The surface that this minibinder covered was one face of a helix and the loop that followed it, in a DUF4376 domain-containing protein from Pasteurellaceae. Methionine, leucine, isoleucine and tyrosine side chains formed a nonpolar patch there, with charged residues at either end.

Target sequence: MIEPQPSPYHRLQGGKWVMDEARQGERLCEQRNQVRSKINAKRDACVNGGVYVPAIEKWVDTDEKGRATLVEIKADFDLNGKTEENGEPRIFTLICADNTAQPLDFDKFKAVWNAAKTLKEKMFENAYMHKILLEQAENPLEYDWSIGWSQTYEEYQNEQEKSI

Starting binder: SGERRRRARQLRRAQAVLTFVQRFLKGSTDLLARIGDTEDPALAAKLKIDIRVLKEFIPFLKKRIAELQ

This is the structural model for those sequences.
């Protein structure tokens, strides 16, 4: 009496179910794709999750709208310079992740810009490294991809609430 | 306990990953030195990225290993 097929990846051989050699590769590929999707989702959550900028002691939004705002400010500095017509520093008001207003001169803006740029670069690099290591894992579903990610603003807020 | 066995398994896996990363870093560094920047510019560029990312990843692995010990 033959047992039911254990999975789509098994074939009968000698009255017993064995892993099909070709389907073993398909199973590994599918499992790797599942984990890659989770790695990409974590990367994107971190890229969009804000960045702490020590120079202003504030968290700055790095989602699509936050990044677009930084590009607009950069463009204004590029077009109009660091100084107003009256000789005073050109100032942009940035609304930080805690909804407070932060005046930025060019030097502070550059610190914000570089923090956001570095966040995106580091998160994409971390995802890339995890994908390399995932390819080496004997069991992709058990690969630990949890390290190397930057803290998000939401995670920071949750930790502040727990430290009471 | 089940928690101790799970932790020990995680430690062994993290140590194996660190060993692989260190070997990969050495191999990539040696290969880049052998080919230089001009023989295969695309491969040289990839090796430079891999070397930098591997070097930056090692401290995170070492921290995780320390946490599991």
């Amino acid at each position: 009496m033959i047992e039911p097929q254990p999975s789509p990846y098994h074939r009968l051989q000698g009255g017993k179910w064995v892993m099909d050699e070709a389907r073993q590769g398909e199973r590994l590929c599918e499992q790797r794709n599942q984990v890659r999707s989770k790695i990409n989702a974590k990367r994107d959550a971190c890229v969009n999750g804000g960045v702490y900028v020590p120079a202003i002691e504030k968290w700055v939004d790095t989602d699509e709208k936050g990044r677009a705002t930084l590009v607009e400010i950069k463009a204004d500095f590029d077009l109009n310079g660091k100084t107003e017509e009256n000789g005073e520093p050109r100032i942009f008001t940035l609304i930080c992740a805690d909804n407070t207003a932060q005046p930025l001169d060019f030097d502070k803006f550059k610190a914000v810009w570089n923090a956001a740029k570095t966040l995106k670069e580091k998160m994409f690099e971390n995802a890339y490294m995890h994908k390399i290591l995932l390819e080496q894992a004997e069991n992709p579903l058990e690969y630990d991809w949890s390290i190397g990610w930057s803290q998000t603003y939401e995670e920071y807020q949750n930790e502040q609430e727990k430290s009471i | 306990s089940g928690e101790r066995r799970r932790r020990a398994r995680q430690l062994r896996r993290a140590q194996a990953v660190l060993t692989f990363v260190q070997r990969f870093l050495k191999g990539s560094t040696d290969l880049l030195a052998r080919i230089g920047d001009t023989e295969d510019p695309a491969l040289a560029a990839k090796l430079k990225i891999d070397i930098r990312v591997l070097k930056e990843f090692i401290p995170f692995l070492k921290k995780r290993i320390a946490e599991l010990q």

The binder faced this patch with two helices, the first carrying interface positions 13 to 24 and the second positions 50 to 64. It was 69 residues long, so every residue named from Lys122 to Gly148 belonged to the target. All the structures described here, and every gain, loss or lack of change, were computed rather than measured. Each mutant was built on the running best, initially the starting binder, and compared with it.

The first mutant, L61V, shortened a leucine on the second helix that rested against the target's Ile147. Predicted binding was essentially unchanged, and Leu61 stayed. Valine still reached Ile147, which suggested that either aliphatic side chain could serve, although the first helix lost some contacts with Leu133 and Glu142.

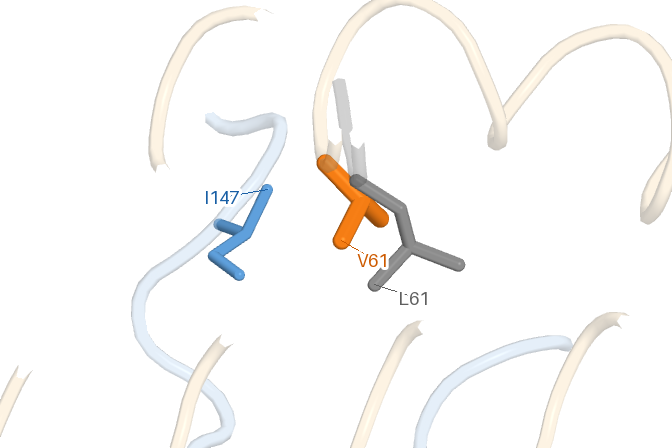
The L61V swap beside the target's Ile147, with the old side chain in gray, the new one in orange and target residues in blue. The close-ups each come from a single predicted structure, whose polar contacts are dashed; the discussion ignores those that don't recur across predictions.

R52Y replaced a second-helix arginine that formed a salt bridge with the target's Glu125. The mutant ranked far worse and could not be placed reliably on the target. Tyrosine has no positive charge to offer a carboxylate, so the loss of that pairing was a likely cause.

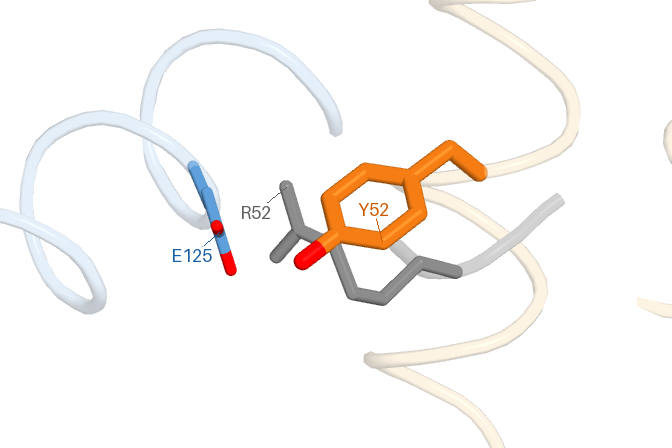
R52Y with the target's Glu125.

Next door, V53L enlarged a valine that lay against the target's Glu125 and Met129. The swap was predicted to be harmless but brought no advantage, and it was not kept. Leucine also reached Tyr128, while the binder's Arg64 lost its salt bridge to Asp144, so gains and losses may have cancelled.

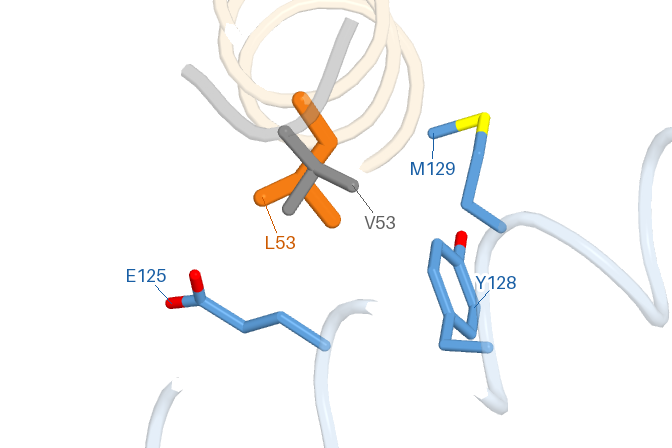
V53L among the target's Glu125, Tyr128 and Met129.

On the first helix, F20L exchanged a ring that touched the target's Leu133 and Gln136 for a smaller, branched side chain. Predicted binding improved, and this mutant became the running best. Leu20 kept Gln136 and traded Leu133 for Ala137 and Tyr143, while the binder's Phe24 gained Gln136 and Asp50 gained Ile132. Leucine may have fitted better into the corner where the target's helix gave way to the loop.

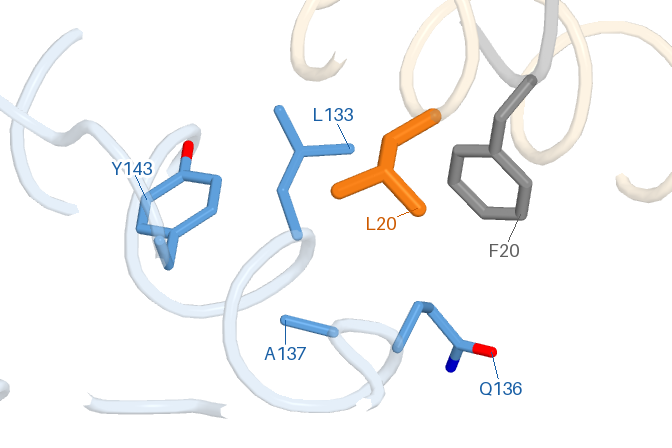
F20L with the target's Leu133, Gln136, Ala137 and Tyr143.

F57S put a small polar residue in place of a second-helix phenylalanine that spanned the target's Met129 and Ile147. By the model, this mutant was less likely to bind, and it was dropped. Serine retained only Met129, and the binder shifted on the surface. A large nonpolar side chain was probably needed to fill the space between the target's helix and loop.

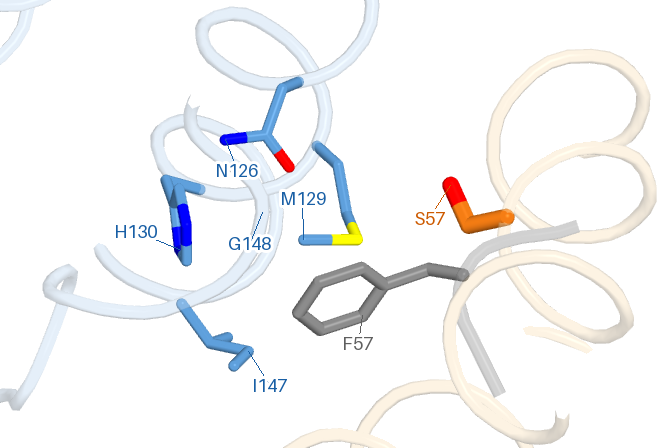
F57S near the target's Asn126, Met129, His130, Ile147 and Gly148.

With V53Y, an aromatic ring replaced the valine that now leaned on the target's Met129 alone. Predicted binding was sharply reduced. No trustworthy bound arrangement emerged, but since leucine had been tolerated here, tyrosine was plausibly too bulky for a spot so near the target's helix.

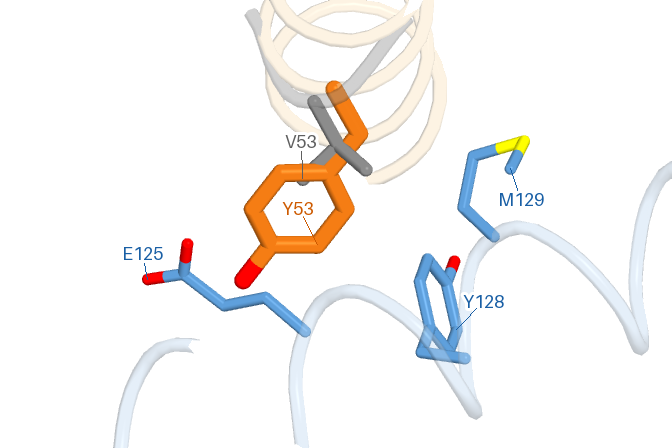
V53Y with the target's Glu125, Tyr128 and Met129.

E56V removed a negative charge on the second helix that sat close to the target's Glu125, also negative. The swap was expected to hurt, and Glu56 remained. Valine only grazed Glu125, and the binder's Leu20 moved off Gln136 and Ala137. Any relief from repulsion may have been outweighed by valine's weaker preference for helices, or by its inability to pair with the target's Lys122, as Glu56 had in the starting complex.

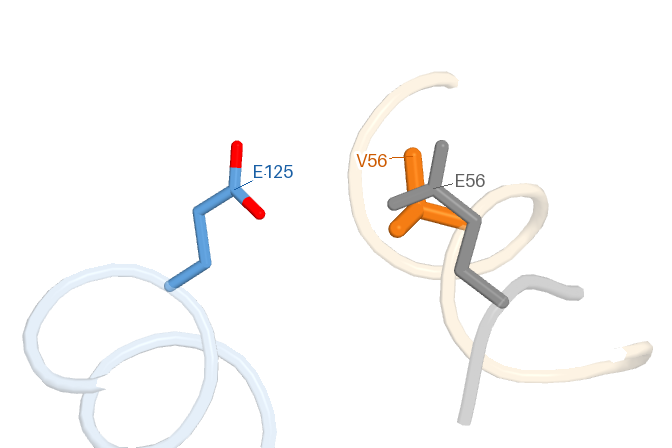
E56V beside the target's Glu125.

R13H altered a first-helix arginine that lay alongside the target's Asp144. This mutant ranked worse than the running best. Histidine still met Asp144, but the binder's Val17 lost that residue and Leu20 lost Ala137 and Tyr143. Being shorter and mostly uncharged, histidine probably suited this acidic loop less well.

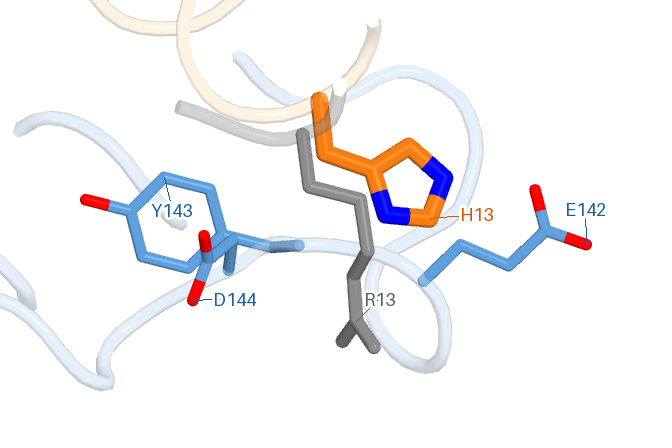
R13H with the target's Glu142, Tyr143 and Asp144.

L54Y introduced a large ring on the second helix, where leucine touched the target's Leu133. It was predicted to be very harmful. The model found no dependable placement for the binder, so crowding against the target's helix was only a plausible explanation.

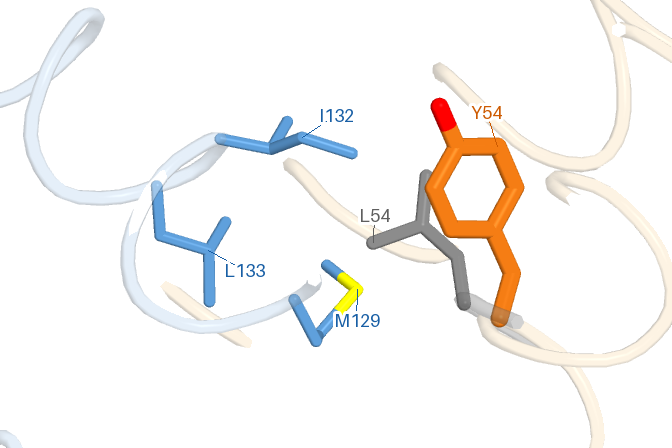
L54Y facing the target's Met129, Ile132 and Leu133.

In V17R, a long, charged side chain replaced a first-helix valine nestled against the target's Tyr143 and Asp144. The model rated this mutant much less likely to bind and gave it no convincing position. Although an aspartate was nearby, arginine may have been too large, and too costly to strip of water, in this partly enclosed spot.

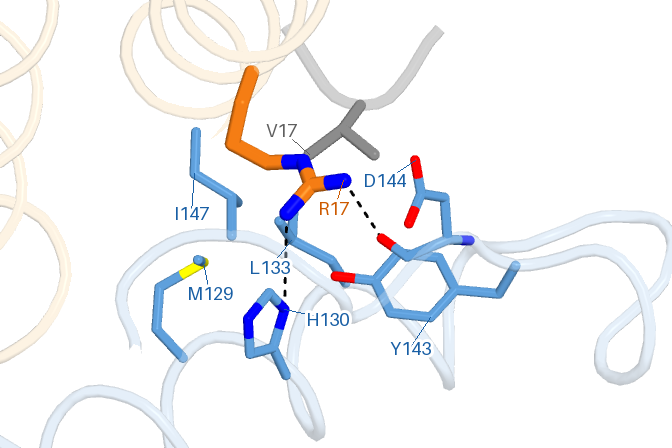
V17R among the target's Met129, His130, Leu133, Tyr143, Asp144 and Ile147.

One helical turn away, A14E changed an alanine that just brushed the target's Asp144 and Ile147. Predicted binding fell steeply, leaving the bound geometry uncertain. Glutamate would have brought both bulk and a like charge toward Asp144, and either could have been responsible. A light contact was thus no guarantee of spare room.

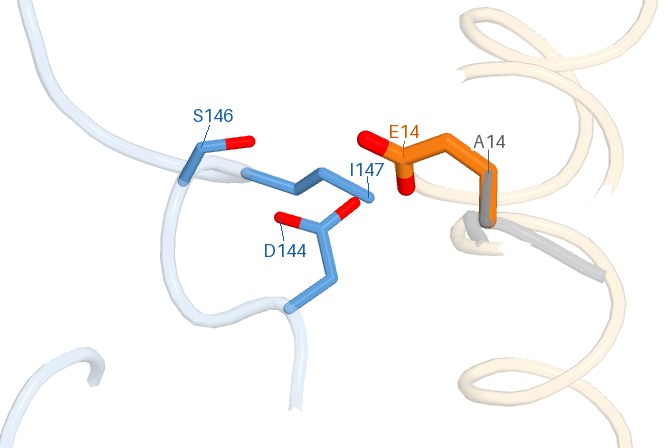
A14E overlaid on the earlier design's pose, with the target's Asp144, Ser146 and Ile147.

D50A trimmed a second-helix aspartate that hydrogen-bonded to the target's Tyr128 and also touched Ile132. The mutant ranked far below the running best, with no reliable complex to inspect. An alanine side chain cannot accept a hydrogen bond, so the bond to Tyr128 had probably helped to hold the binder in register.

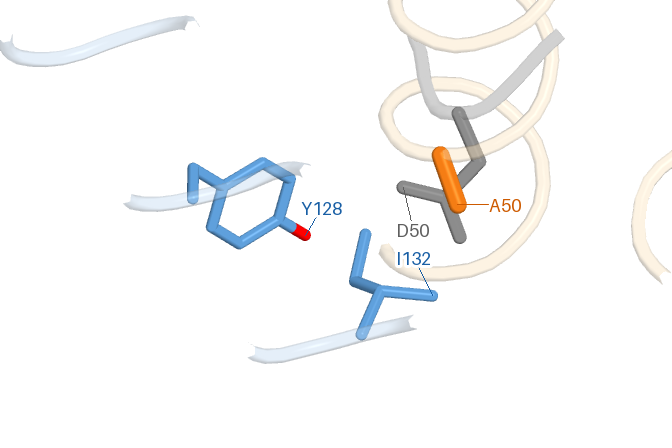
D50A with the target's Tyr128 and Ile132.

Near the far end of the same helix, R64W replaced an arginine that rested on the target's Ile147. This swap was expected to hurt badly, and its contacts could not be assigned with confidence. A rigid indole may not have fitted where a flexible chain had, and it also removed a positive charge near the acidic loop.

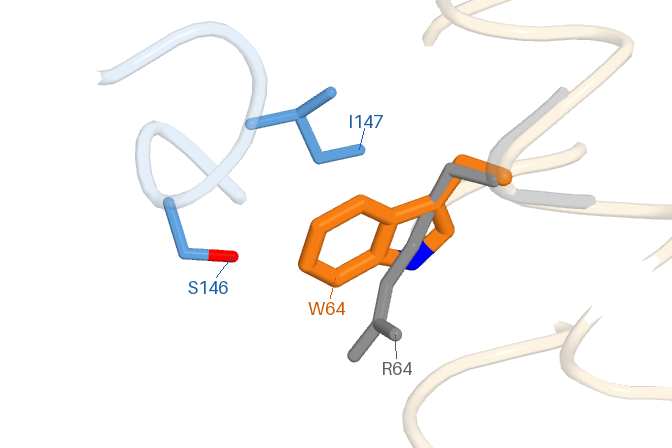
R64W overlaid on the earlier design's pose, with the target's Ser146 and Ile147.

V53I added one carbon to the valine in contact with the target's Met129. It was predicted to be helpful and joined F20L in the running best. Isoleucine reached Glu125 and Tyr128 as well as Met129. Leucine had met the same residues without benefit, so contacts alone did not explain the gain. Keeping valine's branch near the backbone may have mattered, though leucine had been tried before F20L was in place.

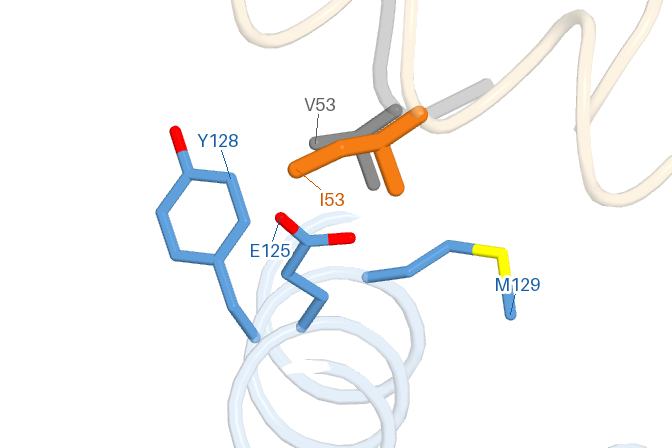
V53I against the target's Glu125, Tyr128 and Met129.

F57H placed a smaller, more polar ring where phenylalanine bridged the target's Met129 and Ile147. Predicted binding was reduced, so Phe57 stayed. Histidine touched Glu125 and Met129 but not Ile147, and the binder's Leu20 slid from Gln136, Ala137 and Tyr143 to Leu133. Together with the serine result, this suggested that the position needed nonpolar bulk and that a ring alone was not enough.

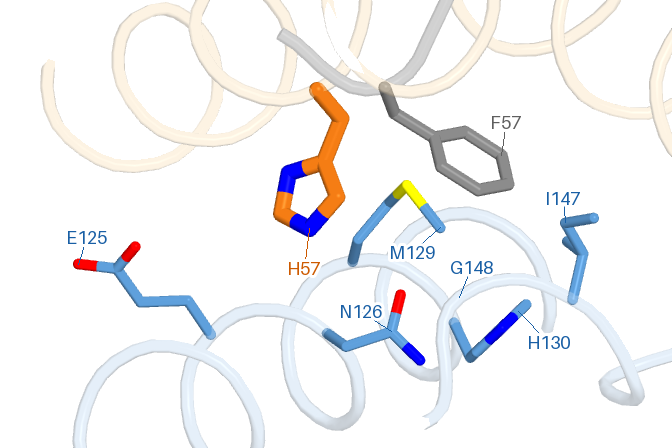
F57H with the target's Glu125, Asn126, Met129, His130, Ile147 and Gly148.

F60L changed a second-helix phenylalanine that by now had no consistent contact with the target. The mutant ranked better and took over as the running best. Leu60 merely skimmed Gly148, too little to account for the result. Leucine's greater preference for helices was one possible contribution.

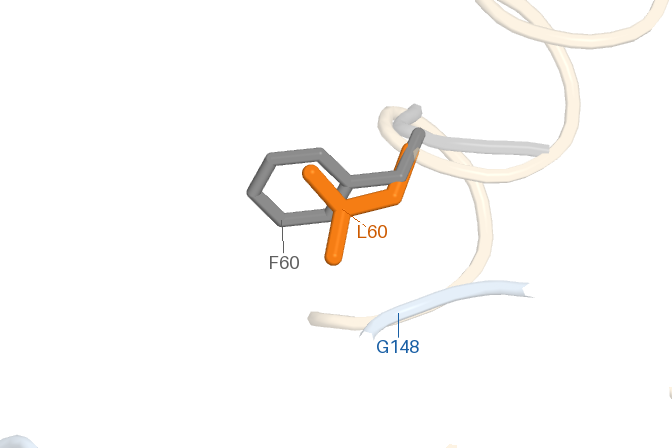
F60L beside the target's Gly148.

L54A cut back a leucine that now made only glancing contact with the target's Met129 and Leu133. By the model, this mutant was more likely to bind, and the swap was carried forward. Alanine itself hardly reached Met129, but the binder's Leu20 gained Leu133, Phe24 gained Met129, and Phe57 exchanged Ile147 for His130. Less bulk may have let these neighbours settle onto the target's helix, consistent with the poor showing of tyrosine here.

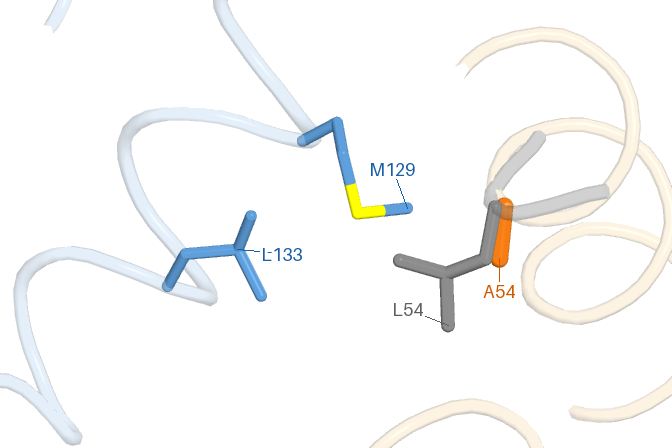
L54A with the target's Met129 and Leu133.

The best design overall was F20L/V53I/L54A/F60L. It ranked far better than the starting binder, and its interface was predicted with confidence.

Final binder: SGERRRRARQLRRAQAVLTLVQRFLKGSTDLLARIGDTEDPALAAKLKIDIRIAKEFIPLLKKRIAELQ

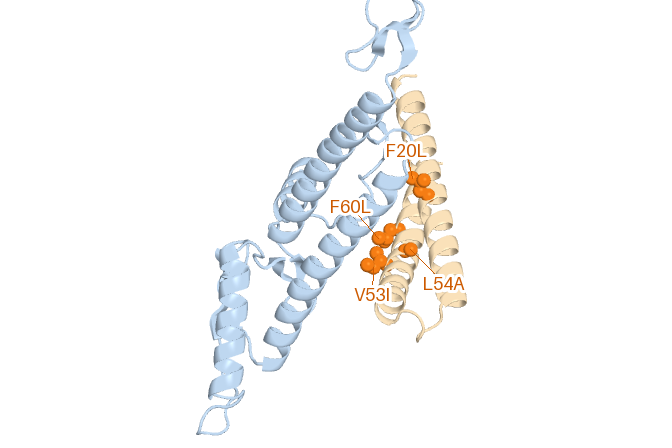
The whole final complex, with the target in pale blue, the binder in pale orange and the side chains that differ from the start as orange spheres.

Taken together, the predictions favored a closely fitted nonpolar centre over the target's Met129 and Leu133. On the binder's first helix, that meant a compact valine at 17 and leucine at 20, supported by Val21 and Phe24, which were never varied. On the second, it meant isoleucine at 53, a large nonpolar ring at 57 and a small residue at 54. Leucine was preferred to phenylalanine at 60, and either leucine or valine served at 61 against the target's Ile147.

Around that centre, the predictions favored keeping the binder's charged residues: Asp50 for its hydrogen bond to Tyr128, Arg52 and Glu56 for salt bridges to Glu125 and Lys122 respectively, and Arg13 and Arg64 beside the acidic loop. The changes they disfavored were stripping those charges, making position 57 smaller and polar, placing large aromatic rings at 53, 54 or 64, and putting long, charged side chains at 14 or 17.